Mutating an antibody Fv against a fungal cupin protein

The target, a (S)-ureidoglycine aminohydrolase cupin domain-containing protein from Clonostachys: MPIEYKQGGFANQSAELPQVAPNVRAFMKDSLSSRSKVPLTAGYFRLEKDKKQSIVYEFDEVKCFIEGECTISDEVGTKVTVHAGDIVLFNNGTTATFQCESDSSALAFYCVQRSRM

The starting heavy (HC) and light (LC) chains, each numbered sequentially: VH: DVQLQESGPSLVKPSQTLSLTCSVTGDSKTLGSLSWIRKFPGNRLEYMGYVLLFGTPKYNPSLKSRISITRDTSKNQYYLDLNSVTTEDTATYYCANISGQYWGQGTLVTVSA VL: DIVLTQSPATLSVTPGNSVSLSCRASQSVSDFLHWYQQKSHESPRLLIKFATTRLSGIPSRFSGSGSGTDFTLSINSVETEDFGMYFCQQTSTFPYTFGGGTKLEIK

A model of the two together, with the target as the first chain:
Amino acid sequence: MPIEYKQGGFANQSAELPQVAPNVRAFMKDSLSSRSKVPLTAGYFRLEKDKKQSIVYEFDEVKCFIEGECTISDEVGTKVTVHAGDIVLFNNGTTATFQCESDSSALAFYCVQRSRM
Amino acid sequence: DVQLQESGPSLVKPSQTLSLTCSVTGDSKTLGSLSWIRKFPGNRLEYMGYVLLFGTPKYNPSLKSRISITRDTSKNQYYLDLNSVTTEDTATYYCANISGQYWGQGTLVTVSA
Amino acid sequence: DIVLTQSPATLSVTPGNSVSLSCRASQSVSDFLHWYQQKSHESPRLLIKFATTRLSGIPSRFSGSGSGTDFTLSINSVETEDFGMYFCQQTSTFPYTFGGGTKLEIK
């Protein structure tokens, strides 16, 4: 398959990401997905201040943070504060808890090993 | 932009199942998740439940045994089934995205013998 | 269930004057409180999300304030198109609930 291109990146999408659920201030949208049996899916994720969100990862996922700050902890007690440019790998089976402490939202690009939603 | 439209019968007899469809047009790939809300005579609104793209649907406990919310992503449609209706289920039924930014026009369903 | 109590039930106002609508929750909903307008024969229209955030396209005369249990929708210099029903909704705790509404009508 040749290259596939999505113009605009996070600049065109970060403000218009759909909310993941009514009781969380977290927003995400898949942008591109490969067509292989074990696809890669890329997209953008935004987390706003004031809400912890826990995610059980059923797939391997990488996030690269673009803007803001986010505290991430896992089920074994690891805790990191990530900033722009930082990369986090979420192994399949991880329970990760996110909380944005800044006055601005935290924004990340992600790539995950699953079909596009 | 996203457009939502409810469709289904306007009259249902007691004890039957009320079945409604929410059709999504426009940039439907960004919706993914949808809720059903109804408005009774007298301006009382009730949040019936919602379905997330990959999550388990959530139903108002007042409707738990009677309600089903499902989706067909190939048709960009969402469905509401409400079993064993009574005249108390007479209401205007809306579908809306979960943030509440996009709503259908609403459809009045009357439950009458 | 979290009960949202809106007051007053009816509010009569002369266009040009300002009003405040109250919504009180039976327990804290943090900032997960949203305001809708609904005119006759129309669907609800989201005005304010998360207590204070005005949606794009909503006139600046609408503003929201409060957190926890006490919330206010303010309309500065009411216009004739503003008459109708106003509902608050909480999405902190499922089942999500709506208030009973405030009817804004011409005096």

Every structure here, and every gain, loss or lack of change, was estimated by computation rather than measured.

We began with LC F32V, at a CDR-L1 phenylalanine that lay against target N23, V24 and R25. The variant scored far below the starting design. No reliable pose emerged, perhaps because valine was too short to cover that stretch of loop.

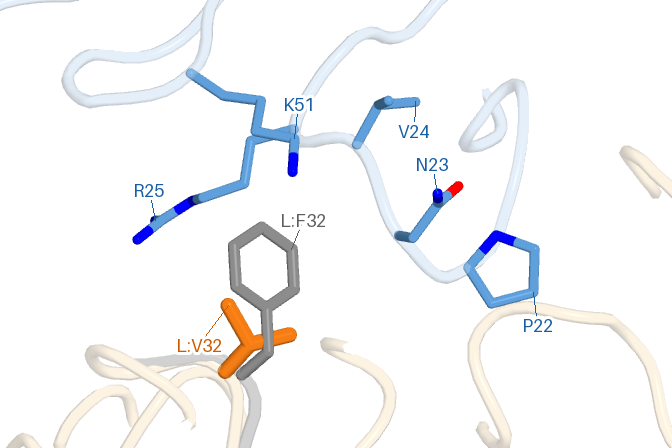
LC F32V laid onto the earlier pose near target N23, V24 and R25, with the old side chain gray, the new one orange and the target blue. Here and below, any dashes link polar atoms that lie close in one sampled model; the text counts only contacts that most of the models share.

The second variant was HC L53W + LC F32D. The CDR-H2 leucine had touched target M117, and the phenylalanine target N23 to R25. This pair was predicted to be very harmful, and its placement was uncertain. Trading a broad ring for a small charge may have repeated the earlier problem, though the tryptophan could also have contributed.

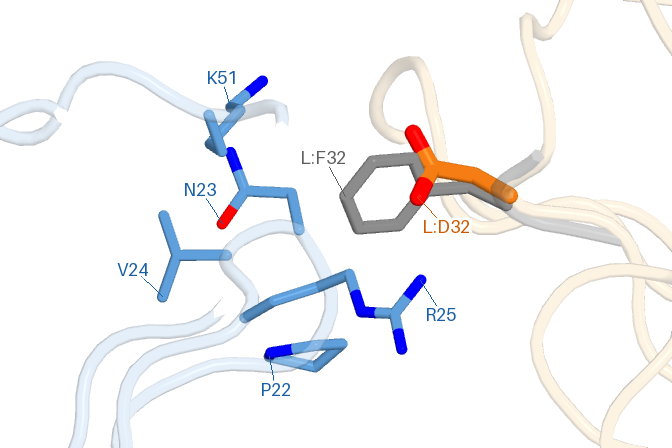
LC F32D laid onto the earlier pose beside target P22 to R25.

LC F50R + LC Y96I replaced a CDR-L2 ring resting on target R25 and a CDR-L3 ring resting on target P22 and N23. It scored far below the starting design. There was no dependable pose to inspect. An arginine beside target R25 might have been repelled, but the mutations were not tested separately.

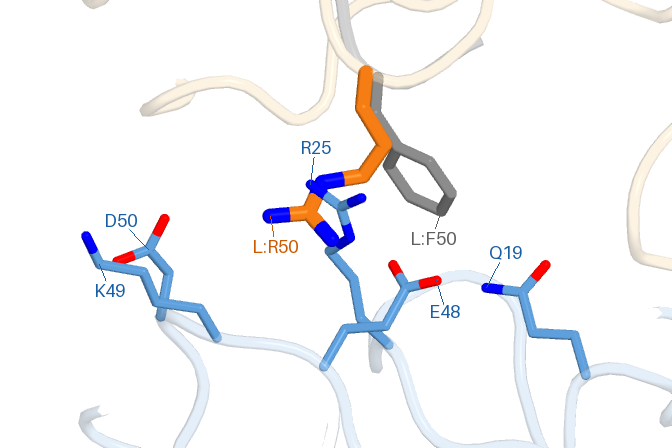
LC F50R laid onto the earlier pose near target R25, E48 and D50.

HC L53F returned to the leucine on target M117. It scored above the starting design and was carried forward as the best design so far. The phenylalanine still met M117, while HC F54 gained contact with target F59, HC I98 with target V20 and HC S99 with target Q19. A flat ring suits methionine's pliable side chain and may have seated the heavy chain more snugly.

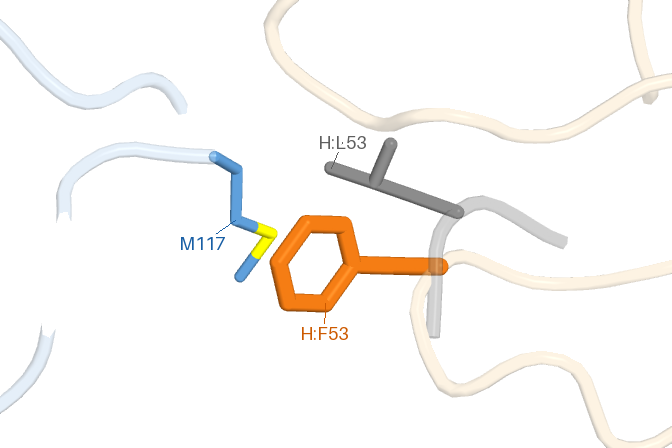
HC L53F beside target M117.

Next came HC T30K + LC S92D. The threonine now only grazed target P18, and the serine grazed target N23 and K51. The combination was predicted to be harmful. LC D92 formed a salt bridge with target K51, but HC K30 sat near the like-charged target K29, and contacts with target A21 and Q19 disappeared. Those costs may have outweighed the new bridge.

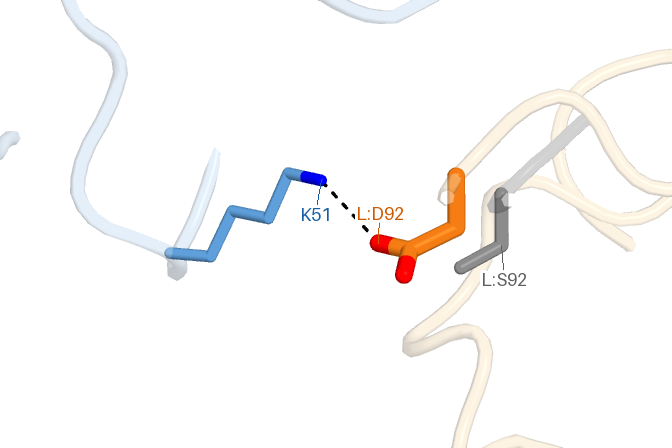
LC S92D beside target K51.

HC T30D + HC F53L + LC F50W + LC S92N changed the same two peripheral residues, along with the phenylalanines on target M117 and on target R25 and F27. This scored below the best design so far. LC N92 hydrogen-bonded to target K51 and the other new side chains kept their predecessors' partners, but HC S99 lost target Q19. Undoing the helpful HC L53F was one plausible cost.

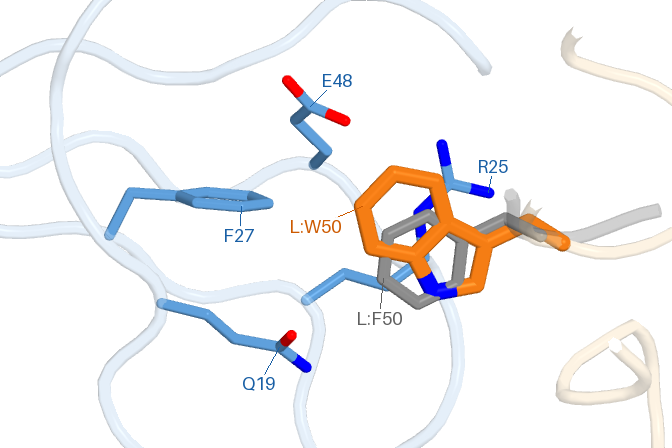
LC F50W among target Q19, R25, F27 and E48.

In HC D27Y + HC L31R + HC F53D + HC I98V, the original residues had, respectively, formed a salt bridge with target K29, brushed target M117, rested on M117, and covered target V20, A21 and P22. The prediction was that the set was harmful. The bridge vanished, and HC R31 bonded to the M117 backbone but approached the positive target R116. HC D53 put a charge against M117, and the shorter HC V98 retained only P22. Any of these could have mattered.

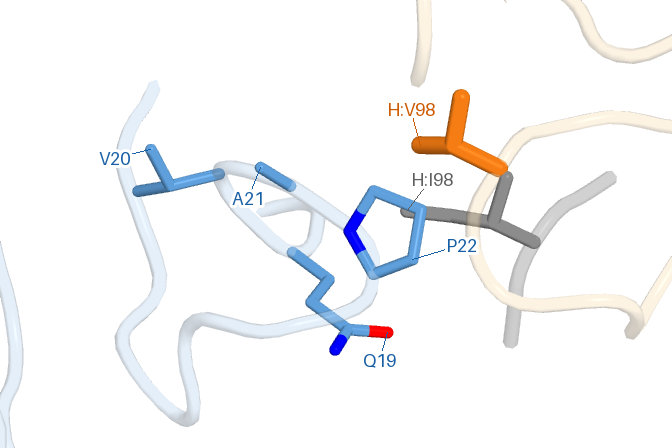
HC I98V beside target Q19 to P22.

HC F53L + LC F50W revisited the rings on target M117 and on target R25 and F27. It scored far below the best design so far, without a trustworthy pose. The same pair had fared less badly alongside HC T30D + LC S92N, so those additions apparently compensated in part, possibly through the bond to target K51.

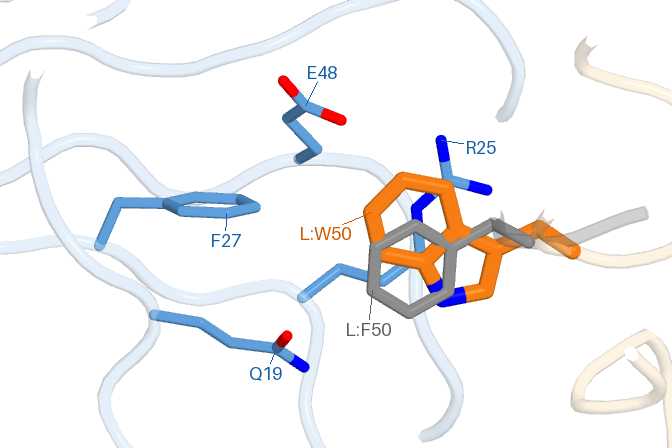
LC F50W with target Q19, R25, F27 and E48.

HC I98W + LC F32Y altered the CDR-H3 isoleucine over target V20 to P22 and the phenylalanine over target N23 to R25 and D50. Together they were predicted to be strongly harmful. The complex could not be modelled with confidence. Tryptophan might have been too bulky against the loop, although this variant alone could not assign blame.

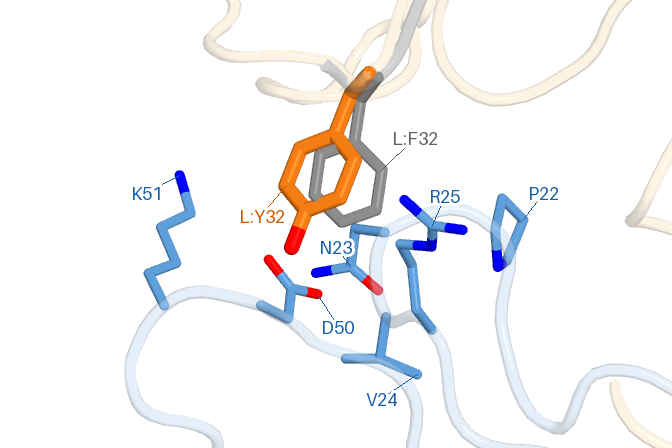
LC F32Y laid onto the earlier pose near target N23, R25 and D50.

HC I98T then changed only that isoleucine on target V20, A21 and P22. It scored far below the best design so far. Threonine touched target Q19, A21 and P22 but not V20. HC S99 lost target Q19, while HC T56 gained a hydrogen bond to target E58. A smaller, polar side chain probably made a poor partner for this nonpolar patch.

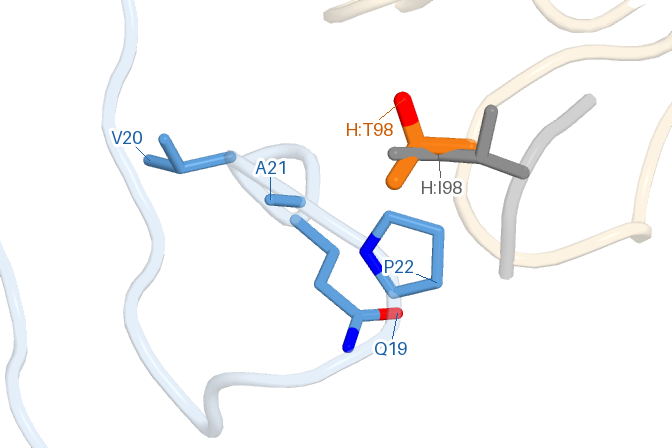
HC I98T beside target Q19, V20, A21 and P22.

HC Y50L + LC F50R replaced a tyrosine against target P22 and the phenylalanine against target R25 and F27. The pair was predicted to be very harmful, and no pose was convincing. Aromatic faces pair well with both proline and arginine, so either replacement could have removed useful support.

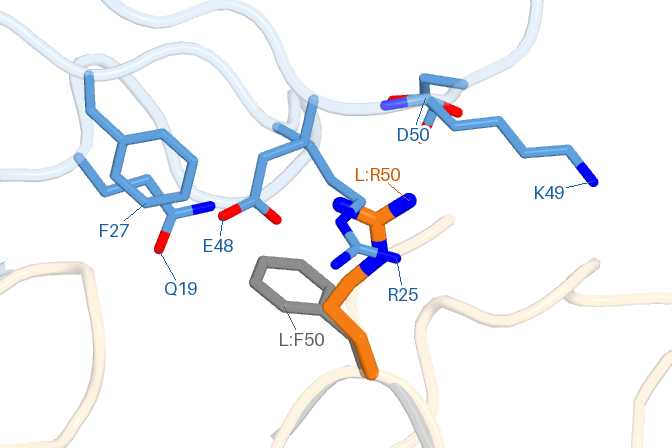
LC F50R laid onto the earlier pose near target R25, F27 and E48.

LC F32Y + LC Y96L involved the phenylalanine on target N23 to R25 and D50, and the tyrosine on target P22 and N23. This variant scored above the best design so far and took its place. LC Y32 preserved the ring's packing and added hydrogen bonds to target D50 and the backbone of N23 and R25. LC L96 kept only target P22, and heavy-chain contacts with target V20 and Q19 were lost. The new bonds offered a likely explanation, though the leucine may have shared the credit. In hindsight, HC I98W became the main suspect in the earlier pairing with LC F32Y.

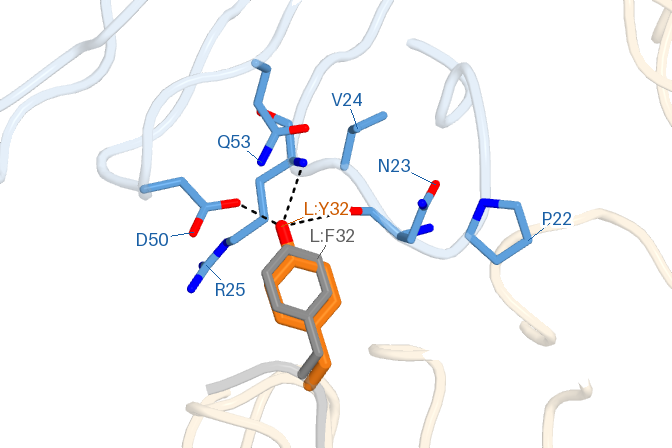
LC F32Y beside target N23, V24, R25 and D50.

HC F54N removed a ring that by then lay on target F59 and R114. It was predicted to be harmless, scoring about level, and was not carried forward. The pose shifted, asparagine only skimmed target M117, and LC D31 moved away from the like-charged target D50. The ring seemed dispensable, or its loss was offset by the shift.

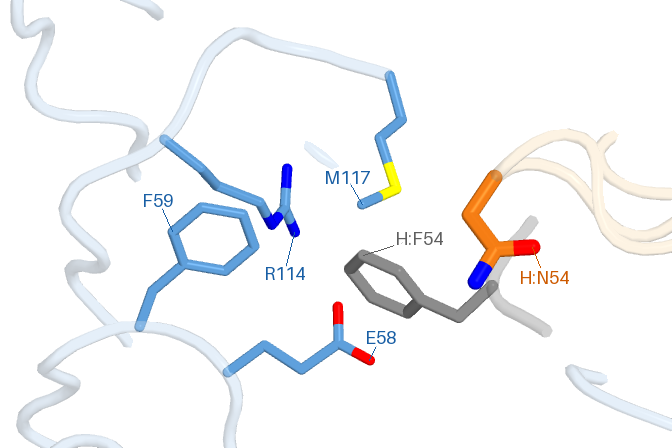
HC F54N near target E58, F59, R114 and M117.

HC F53W + LC T91H changed the phenylalanine on target R114 and M117, and a threonine that touched target P22 and bonded to its backbone. The result scored far below the best design so far. Both replacements kept those contacts, but LC Y32 lost its bonds to the backbone of target N23 and R25. The larger side chains may have nudged the tyrosine out of position.

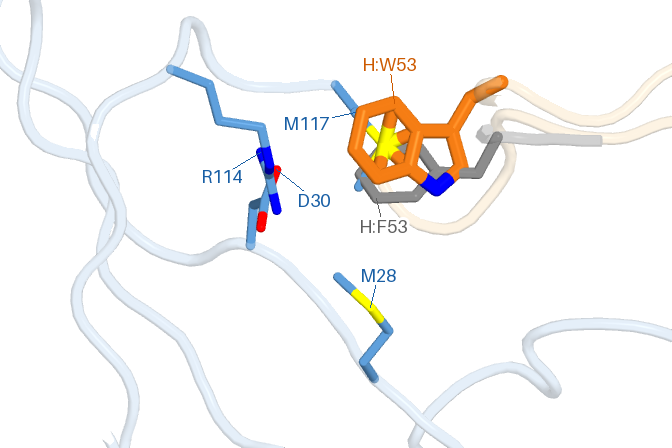
HC F53W near target M28, D30, R114 and M117.

Then came HC K29E + HC L31I + HC F53M + HC F54N. The lysine and leucine had no stable target contacts, while HC F53 lay on target R114 and M117, and HC F54 on target F59 and R114. The set was predicted to be helpful and became the best design so far. In a shifted pose, HC E29 formed salt bridges with target K6 and R116, and HC I31 grazed target P18. HC M53 reached target V20 and M117, with HC N54 also on M117. The charge reversal and the flexible methionine were plausible contributors, but neither was isolated.

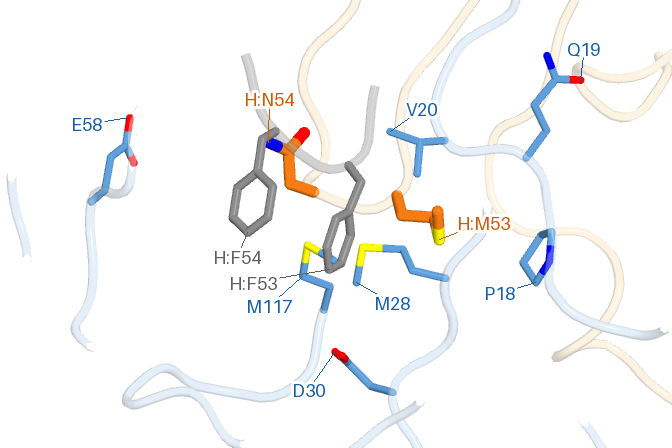
HC F53M + HC F54N among target P18, V20, E58 and M117.

In HC S33Y + LC F50D + LC T91Y + LC S92H, the outgoing HC serine had bonded to the backbone of target V20, and the threonine to that of target P22. The phenylalanine had rested on target R25, and the LC serine had brushed target N23. This scored far below the best design so far. LC D50 bridged to target R25 but neared the negative target E48, LC Y91 bonded to R25, and LC H92 to target K51. HC E29 exchanged target K6 for target K29. However, the backbone bonds to V20 and P22 disappeared, as did the one from LC Y32 to target N23, suggesting that the new pairings could not replace a close fit to the loop.

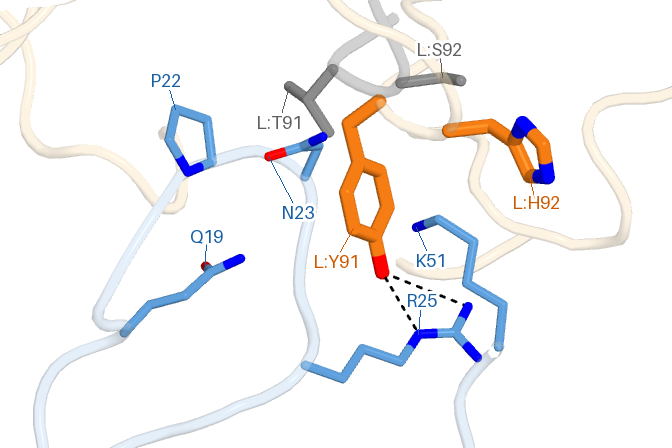
LC T91Y + LC S92H near target P22, N23, R25 and K51.

The overall best design carried HC K29E + HC L31I + HC L53M + HC F54N + LC F32Y + LC Y96L. It scored far above the start, with a confidently modelled interface.

Its sequence: VH: DVQLQESGPSLVKPSQTLSLTCSVTGDSETIGSLSWIRKFPGNRLEYMGYVLMNGTPKYNPSLKSRISITRDTSKNQYYLDLNSVTTEDTATYYCANISGQYWGQGTLVTVSA VL: DIVLTQSPATLSVTPGNSVSLSCRASQSVSDYLHWYQQKSHESPRLLIKFATTRLSGIPSRFSGSGSGTDFTLSINSVETEDFGMYFCQQTSTFPLTFGGGTKLEIK

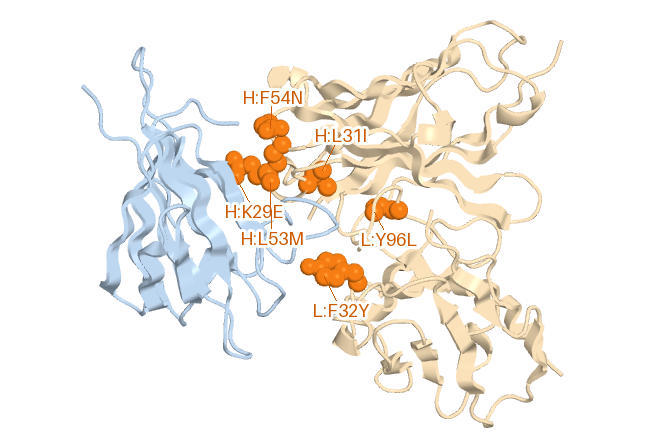
The final complex, with the target pale blue, the binder pale orange and side chains that differ from the start as orange spheres.

What the predictions favored was a close fit along the target loop from Q19 to R25. Its nonpolar stretch, V20 to P22, suited isoleucine at HC 98, supported by HC Y50, HC L52 and LC L96. Its backbone took hydrogen bonds from the small HC S33 and LC T91. Target N23 to R25 favored an aromatic at LC 32, with tyrosine adding hydrogen bonds, while R25 also met LC F50 and formed a salt bridge with LC D31. At the edge, the better designs offered target M117 a phenylalanine or methionine at HC 53, and the best offered target K6 and R116 a glutamate at HC 29. HC 54 did not need a ring.

The predictions argued against shrinking LC 32 or putting threonine at HC 98. On the weaker evidence of combined mutations, they also disfavored replacing LC F50, enlarging HC 33, HC 98 or LC 91, and placing positive charges near target K29 or R116.